Tuning a helical minibinder against a Pseudoteredinibacter regulator

The target is a putative transcriptional regulator from Pseudoteredinibacter, or possibly one domain of it: MNDNIKVTELELRIFQCIWQLDNLATVNSIIEHWPDADAPGYTTVLKTLQKMESKSLVDHQKQGKQHAYFSLVNREEVTAGRLGTIIKRLFSGNKLSFAEYFLQENEFSQSELDELKALIEEKEGGRKNGHK

The starting binder has 87 residues: MSEEDKKLLKRGTKIARRPVNNIIEGVKEFGKDLGDKKLREKIKEGILSAAILLDFLVRKFPENEEVYDLFLRFLRAYVDFVDLEAQ

A model of the two together, with the target as the first chain:
């Protein structure tokens, strides 16, 4: 598989709960800690955790009669691939429009803008700059 | 964390909230008129801007909970937009 971890939105939310519970969470604790009003049911969370385990994204240990799950990856590892894919899909090569947007909406220093520009060029991997 | 990093984190997350919120609102408006090509392109530009900024913040602050929460809100809006475009 590629270097990017592919996870669903449900899995990303379960990760959030696990990390907020100090990287050790039972199915019930995930449900109780759920940040939104529409927490998933027990079976949905359990099946999702088992799927995440089959991907080597989480593991478990016994905690009484239950399993307590912990993440094997950090926040950056689950987010970077999704952001990179979105950027590649939408990028049309118009970096000038992006820079103008940030100059108008933000008070970034020139050093910070240079870091952002370098990041953009890294993500392009040798593609053409600018708009034609 | 250095004072420069703390300032960058605070400023970066503040700046990222606006485009994420604008995408959320723009996607709601786009759902009312799927033929609005100007709004579609504006949303795409917002998504690209937010994604680049979030990618920078995630790489700079890889364990930051606030950055991760902002990423989740962004991703929801992006998925909603993609779902509307697939209609």
């Amino acid at each position: 598989m590629n270097d990017n971890i592919k996870v669903t939105e449900l899995e990303l939310r379960i990760f959030q709960c696990i990390w907020q519970l100090d990287n050790l969470a039972t199915v019930n604790s995930i449900i109780e800690h759920w940040p939104d009003a529409d927490a998933p049911g027990y079976t949905t969370v359990l099946k999702t955790l088992q799927k995440m385990e089959s991907k080597s994204l989480v593991d478990h240990q016994k905690q009484g009669k239950q399993h307590a799950y912990f993440s094997l990856v950090n926040r950056e590892e689950v987010t970077a691939g999704r952001l990179g894919t979105i950027i590649k899909r939408l990028f049309s090569g118009n970096k000038l429009s992006f820079a103008e947007y940030f100059l108008q909406e933000n008070e970034f220093s020139q050093s910070e803008l240079d870091e952002l520009k370098a990041l953009i060029e890294e993500k392009e991997g040798g593609r053409k700059n600018g708009h034609k | 964390m250095s004072e420069e990093d703390k300032k960058l984190l605070k400023r970066g997350t503040k700046i990222a909230r606006r485009p994420v919120n604008n995408i959320i609102e723009g996607v709601k408006e786009f759902g009312k008129d799927l033929g609005d090509k100007k709004l579609r392109e504006k949303i795409k530009e917002g998504i690209l801007s937010a994604a680049i900024l979030l990618d920078f913040l995630v790489r700079k602050f890889p364990e930051n909970e606030e950055v991760y929460d902002l990423f989740l809100r962004f991703l929801r809006a992006y998925v909603d937009f993609v779902d509307l475009e697939a209609q």

Three binder helices meet a mostly helical site. The first lies by target F108 and E112. The second covers a hydrophobic stretch including target L83, I87, L90 and F102, and the third reaches a more polar surface around target Q16 and R82.

All structures here, and all gains, losses and ties, are computed rather than measured. Each variant mutates the current lead, meaning the best binder so far.

We begin with P19->K and V79->E. Binder P19, in the first helix, has no lasting target contact, while V79, in the third, grazes target E9 and R82. The predicted result is a gain in binding over the starting design. The new lysine only brushes target F102, but the glutamate forms a salt bridge with target R82. That pairing may help, though the two effects cannot be separated. Both mutations are kept.

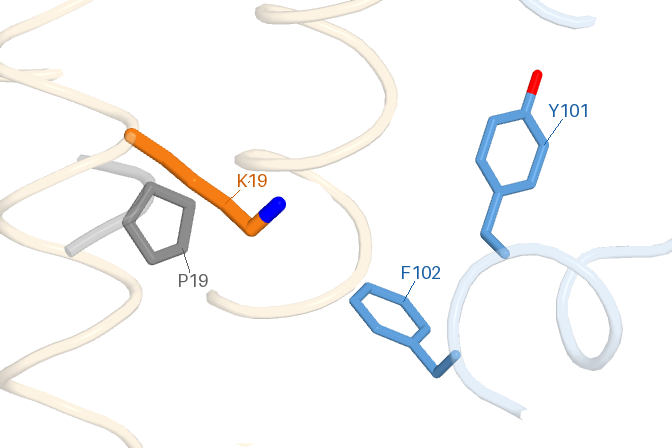
P19->K, with the old side chain in gray, the new one in orange, and target Y101 and F102 in blue. Here and below, any dashes link polar atoms that lie close in one sampled model; a bond that most other predictions lack is treated as absent in the text.

Next come E45->K and L75->D. Binder E45, in the second helix, skims target Y101, and L75, in the third, rests against target R82. Set against the current lead, this variant ranks higher for predicted binding. The lysine stays peripheral, while the aspartate touches target L12 and forms salt bridges with target R13 and R82. An acid plausibly suits these arginines better than leucine does, although neither mutation is tested alone. Both carry forward.

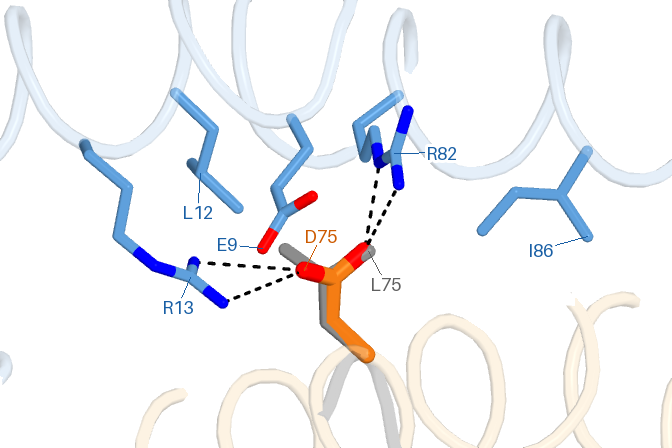
L75->D near target L12, R13 and R82, with the old binder laid onto the new pose.

G12->L, S49->P and V58->I alter a first-helix glycine near target F108, and second-helix residues lying against target Y101 and against target E76 and T79, respectively. Together they do essentially nothing to predicted binding, so the lead stands. The leucine meets target F108 and the proline adds F102, but the isoleucine loses target E76. Extra packing might be offset by proline's tendency to strain a helix.

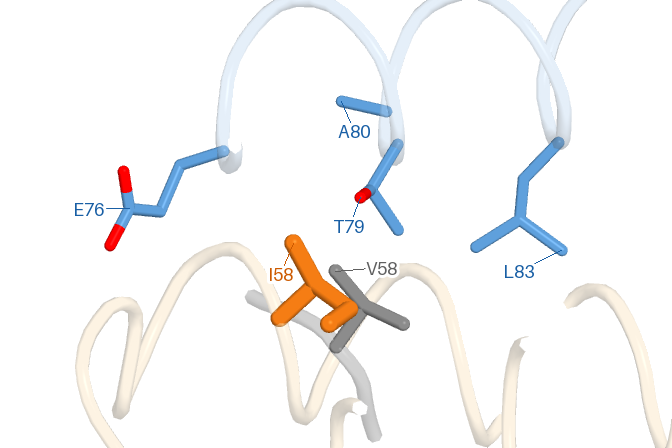
V58->I beside target E76, T79, A80 and L83.

Another variant combines L48->F, Y78->L and E79->T. Binder L48, in the second helix, sits against target I87, F91 and L96. In the third, Y78 covers target I86 and L90, and E79 pairs with target R82. The modelled effect on binding is a large reduction. The phenylalanine contacts target F91 and Y101, the leucine loses target L90, and the threonine gives up the salt bridge. Lost packing and charge pairing could both contribute, and all three mutations are dropped.

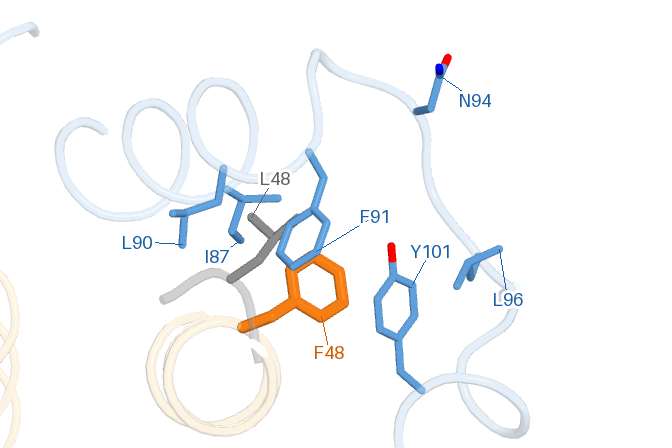
L48->F among target I87, L90, F91, L96 and Y101.

R11->E and G12->L change neighbors in the first helix. The arginine pairs with target E112 and hydrogen bonds to the target's E107 backbone, while the glycine hardly reaches target F108. Predicted binding comes out level with the current lead, which stays. The glutamate finds no stable partner, but the leucine settles on target F108, perhaps compensating.

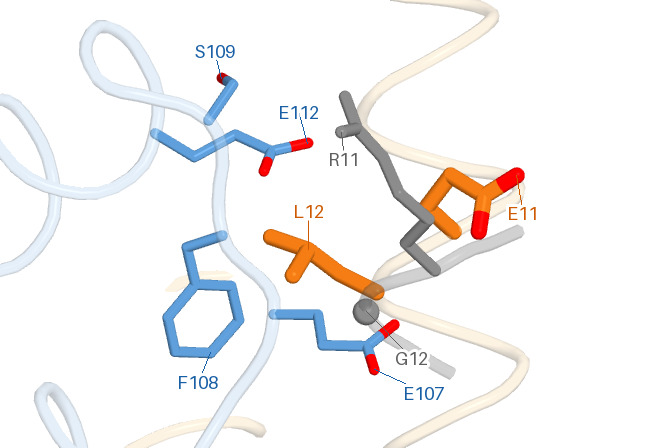
R11->E and G12->L beside target E107, F108 and E112.

Now consider L54->A, Y68->F and L72->V. Binder L54, in the second helix, contacts target L83. In the third, Y68 leans on target R75 and L72 brushes target Q16. This variant ranks below the current lead for predicted binding and is set aside. The alanine still touches target L83, the phenylalanine reaches target Q16, W19, R75 and T79, and the valine meets target R13. Smaller side chains may pack less snugly, and binder E65 loses its salt bridge to target R75, but the cause is unclear.

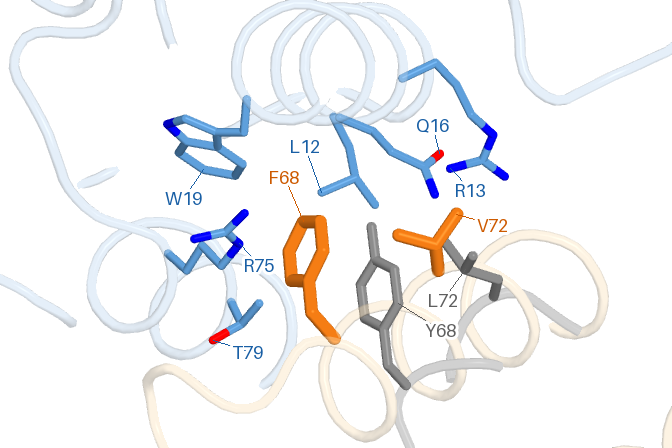
Y68->F and L72->V near target R13, Q16, W19, R75 and T79.

F56->I replaces a second-helix ring lying against target E115, L116 and L119, and L72->Y enlarges the residue near target Q16. The pair leaves predicted binding about where it was, and neither is kept. The isoleucine contacts target L116, L119 and I120, while the tyrosine rests on target Q16. Position 56 appears able to manage without a ring.

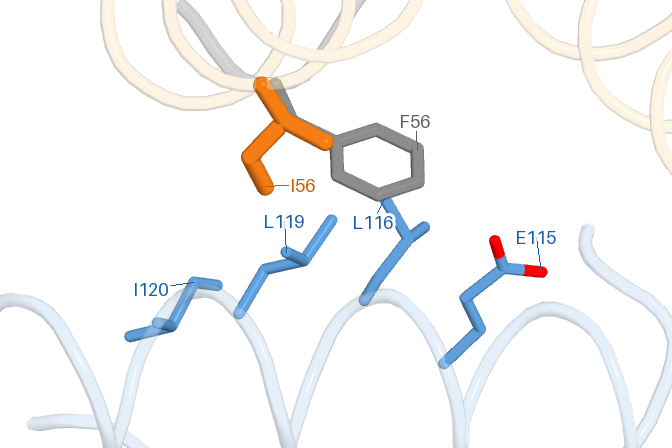
F56->I beside target E115, L116, L119 and I120.

The next variant carries E41->G, L48->F and R76->K. Binder E41, in the second helix, grazes target N94, L48 occupies the patch around target I87, and R76, in the third, pairs with target D36 while sitting near the target's like-charged R13. Computed binding is comparable to the current lead's, so nothing is adopted. The glycine makes no steady contact, the lysine loses the salt bridge, and the phenylalanine meets target I87, L90, F91 and Y101. This suggests L48->F alone does not explain its earlier variant's large loss.

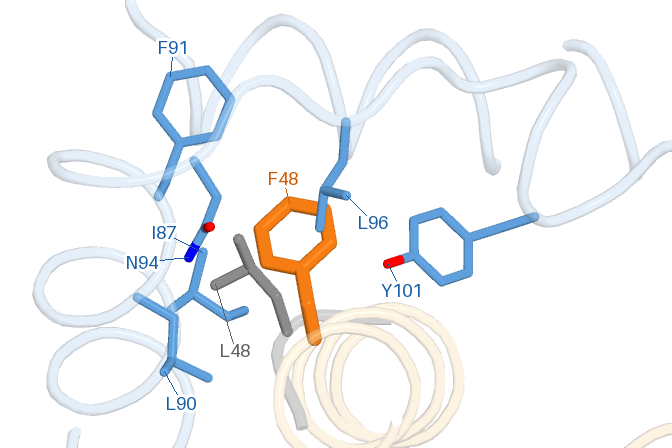
L48->F with target I87, L90, F91 and Y101.

F56->Y and R59->Y both fall in the second helix, where F56 lies along target E115, L116 and L119, and R59 sits close to the target's positive K123. The prediction is a loss of binding, and both are discarded. Binder Y56 hydrogen bonds to target E115 but leaves L119, and binder Y59 has no regular partner. Removing an apparent charge repulsion seems not to be enough.

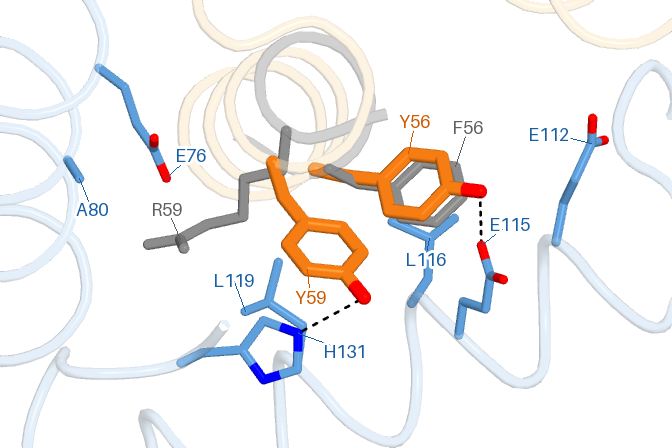
F56->Y and R59->Y with target E115, L116 and L119.

With R11->Y, R59->H and Y68->Q, the binder changes the residues facing target E107 and E112, target K123, and target R75, respectively. Compared with the current lead, this variant ranks far lower for predicted binding and is dropped. The tyrosine touches target E115, the histidine reaches target M1 and D3, and the glutamine hydrogen bonds to target T79. These contacts may not repay the lost salt bridges from binder R11 to target E112 and from binder D55 to target K123.

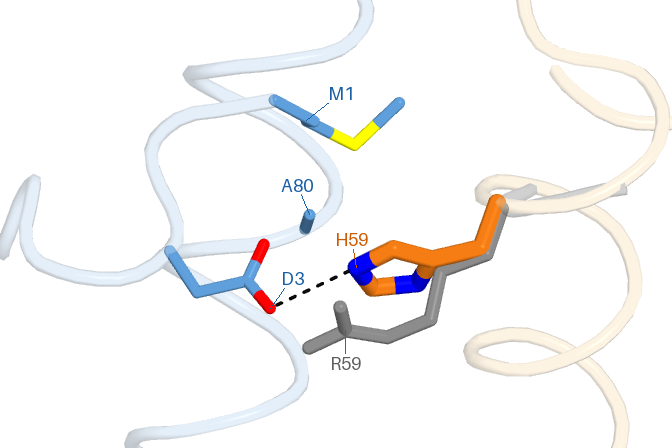
R59->H near target M1, D3 and A80, with the old binder laid onto the new pose.

K45->R and F56->L alter the light contact with target Y101 and the ring beside target E115, L116 and L119. They make little difference to modelled binding, and the lead is unchanged. The arginine still only skims target Y101, while the leucine contacts target F102, L116, L119 and I120. Again, an aliphatic side chain seems adequate at 56.

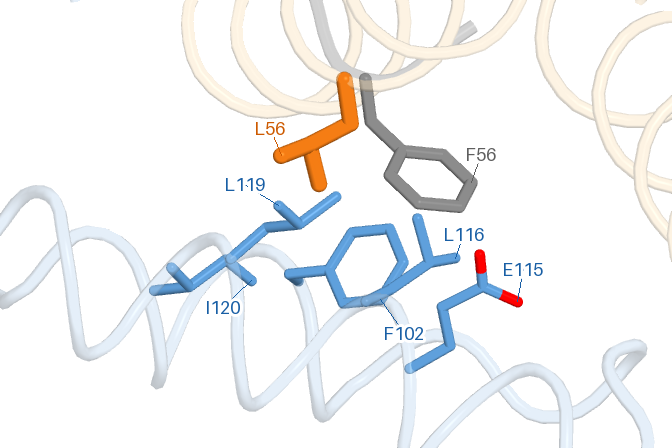
F56->L among target F102, L116, L119 and I120.

I52->V shortens a second-helix residue nestled against target I87, L96 and I120, while D75->Q neutralizes the partner of target R13 and R82. The expected effect is reduced binding, so neither is retained. The valine touches target I87, F102 and I120, and the glutamine hydrogen bonds to target R82 in place of the salt bridges. Losing that charge is a plausible cause, though the smaller valine may share the blame.

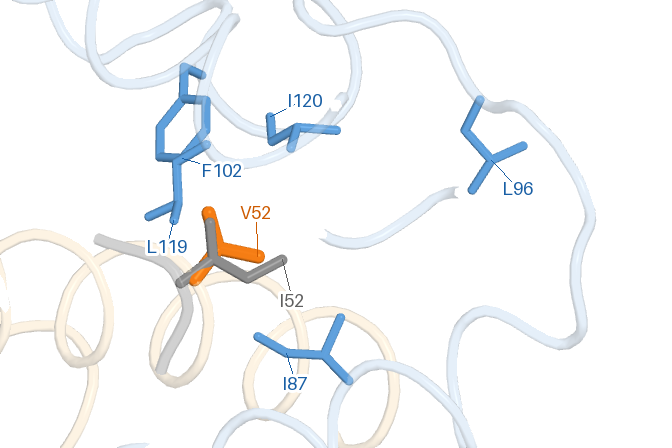
I52->V among target I87, L96, F102 and I120.

L48->V trims the leucine against target I87, F91 and L96, and E79->K reverses the charge between target E9 and R82. The result is predicted parity with the current lead, which remains. The valine contacts target L90 and the lysine contacts target E9. Losing attraction to target R82 may be balanced by relieving repulsion from E9.

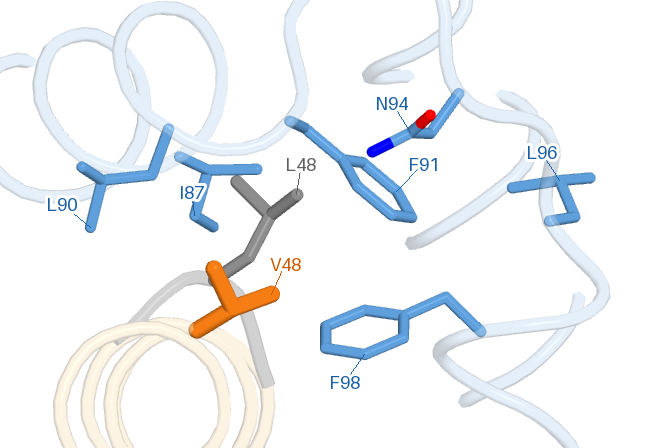
L48->V near target I87, L90, F91 and L96.

L8->R, I52->T and Y78->F touch one helix each. Binder L8 rests on target F108 and E112, I52 on target I87, L96 and I120, and Y78 on target I86 and L90. The variant ranks far below the current lead for predicted binding and is rejected. The binder shifts, leaving the arginine without a steady partner and the threonine against target F102, although the phenylalanine contacts target I86, R89 and L90. A polar residue in the hydrophobic center may unsettle the fit.

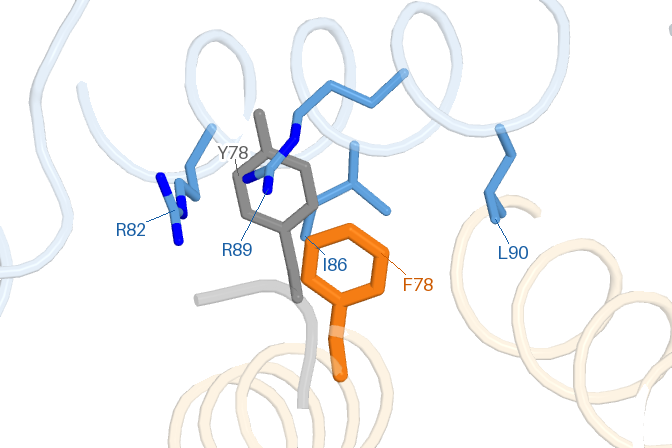
Y78->F beside target I86, R89 and L90.

I15->L, R59->L and E65->Y also span the helices. Binder I15 contacts target F108, R59 neighbors target K123, and E65 pairs with target R75. Together the mutations sharply reduce predicted binding, and none is kept. Binder L15 retains target F108, L59 meets target L119, and Y65 lies against target Q20 and R75. The lost salt bridge may matter, but the contacts do not readily explain so large a drop.

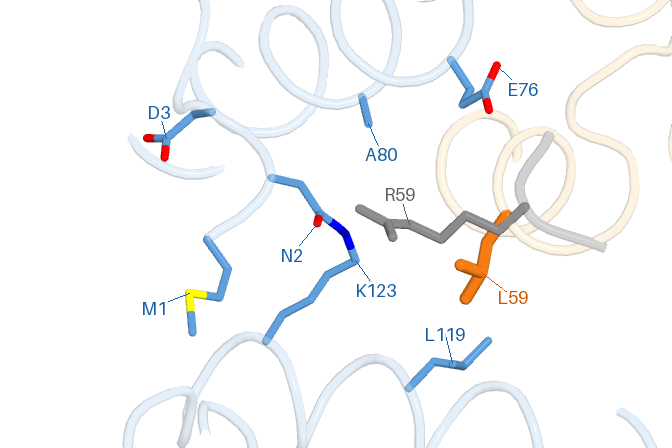
R59->L with target E76, A80, L119 and K123.

Another combination is L8->R, G12->L and E41->P. Binder L8 contacts target F108 and E112, while G12 and E41 only brush target F108 and N94, respectively. Modelled binding improves, making this the current lead. The arginine now forms salt bridges with target E112 and E115, the leucine covers target F108 and E112, and the proline has no lasting contact. Since G12->L appeared in ties and L8->R in a loss, they may work together, with leucine taking over the packing as arginine pairs with the acids. A contribution from the proline cannot be excluded.

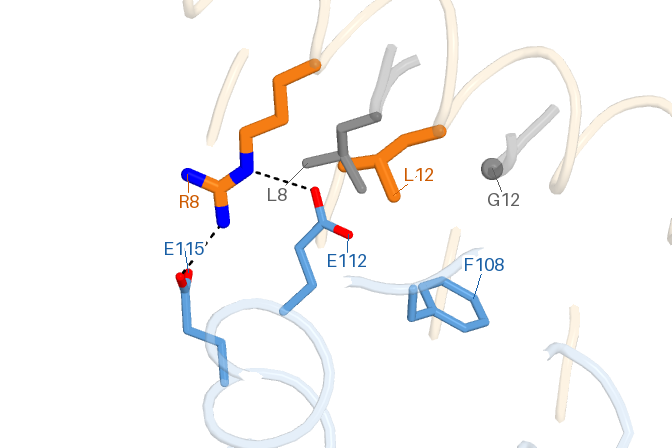
L8->R and G12->L beside target F108, E112 and E115.

R18->N and Y78->E replace a first-helix arginine paired with target E105 and E107, and the tyrosine over target I86 and L90. The prediction is a large loss of binding relative to the current lead, so both are dropped. The asparagine loses touch with the target, while the glutamate keeps target I86 and pairs with R89. That new salt bridge probably cannot replace the ring's packing and the arginine's pairings.

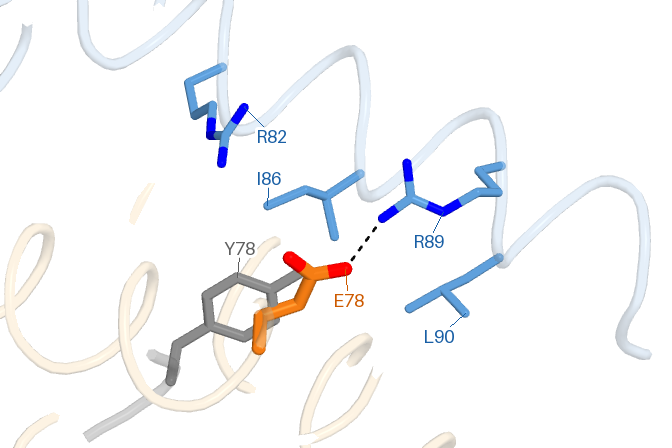
Y78->E beside target R82, I86, R89 and L90.

The best design overall carries L8->R, G12->L, P19->K, E41->P, E45->K, L75->D and V79->E. Its interface is modelled with confidence, and it ranks far above the start for predicted binding.

Its sequence is: MSEEDKKRLKRLTKIARRKVNNIIEGVKEFGKDLGDKKLRPKIKKGILSAAILLDFLVRKFPENEEVYDLFLRFDRAYEDFVDLEAQ

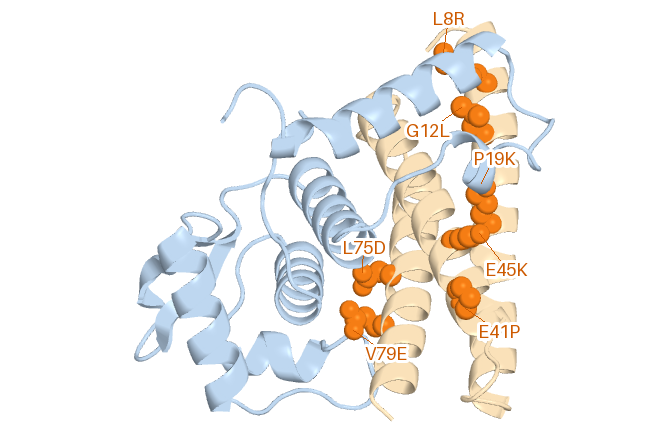
The final complex, with the target in pale blue, the binder in pale orange, and side chains that differ from the start as orange spheres.

For this target, the predictions favor a hydrophobic center flanked by complementary charges. Binder L48, I52, L54, F71, F74 and Y78 cover the surface around target L83, I86, I87, L90 and F102. On one flank, positive side chains at binder positions 8, 11, 18 and 19 face target E105, E107, E112 and E115, with aliphatic residues at binder 12 and 15 against target F108. On the other, acids at binder 65 and 75 meet target R75, R13 and R82. Binder positions 48 and 56 appear to accept several nonpolar side chains, and 79 seems to tolerate either charge.

The predictions argue against shrinking binder I52 or making it polar, neutralizing D75, or replacing R59, Y68 and especially Y78, whose every replacement comes with a large computed loss. Those mutations always arrive with others, so each warning is an inference. The favored approach is to preserve the central packing and match the charges around it.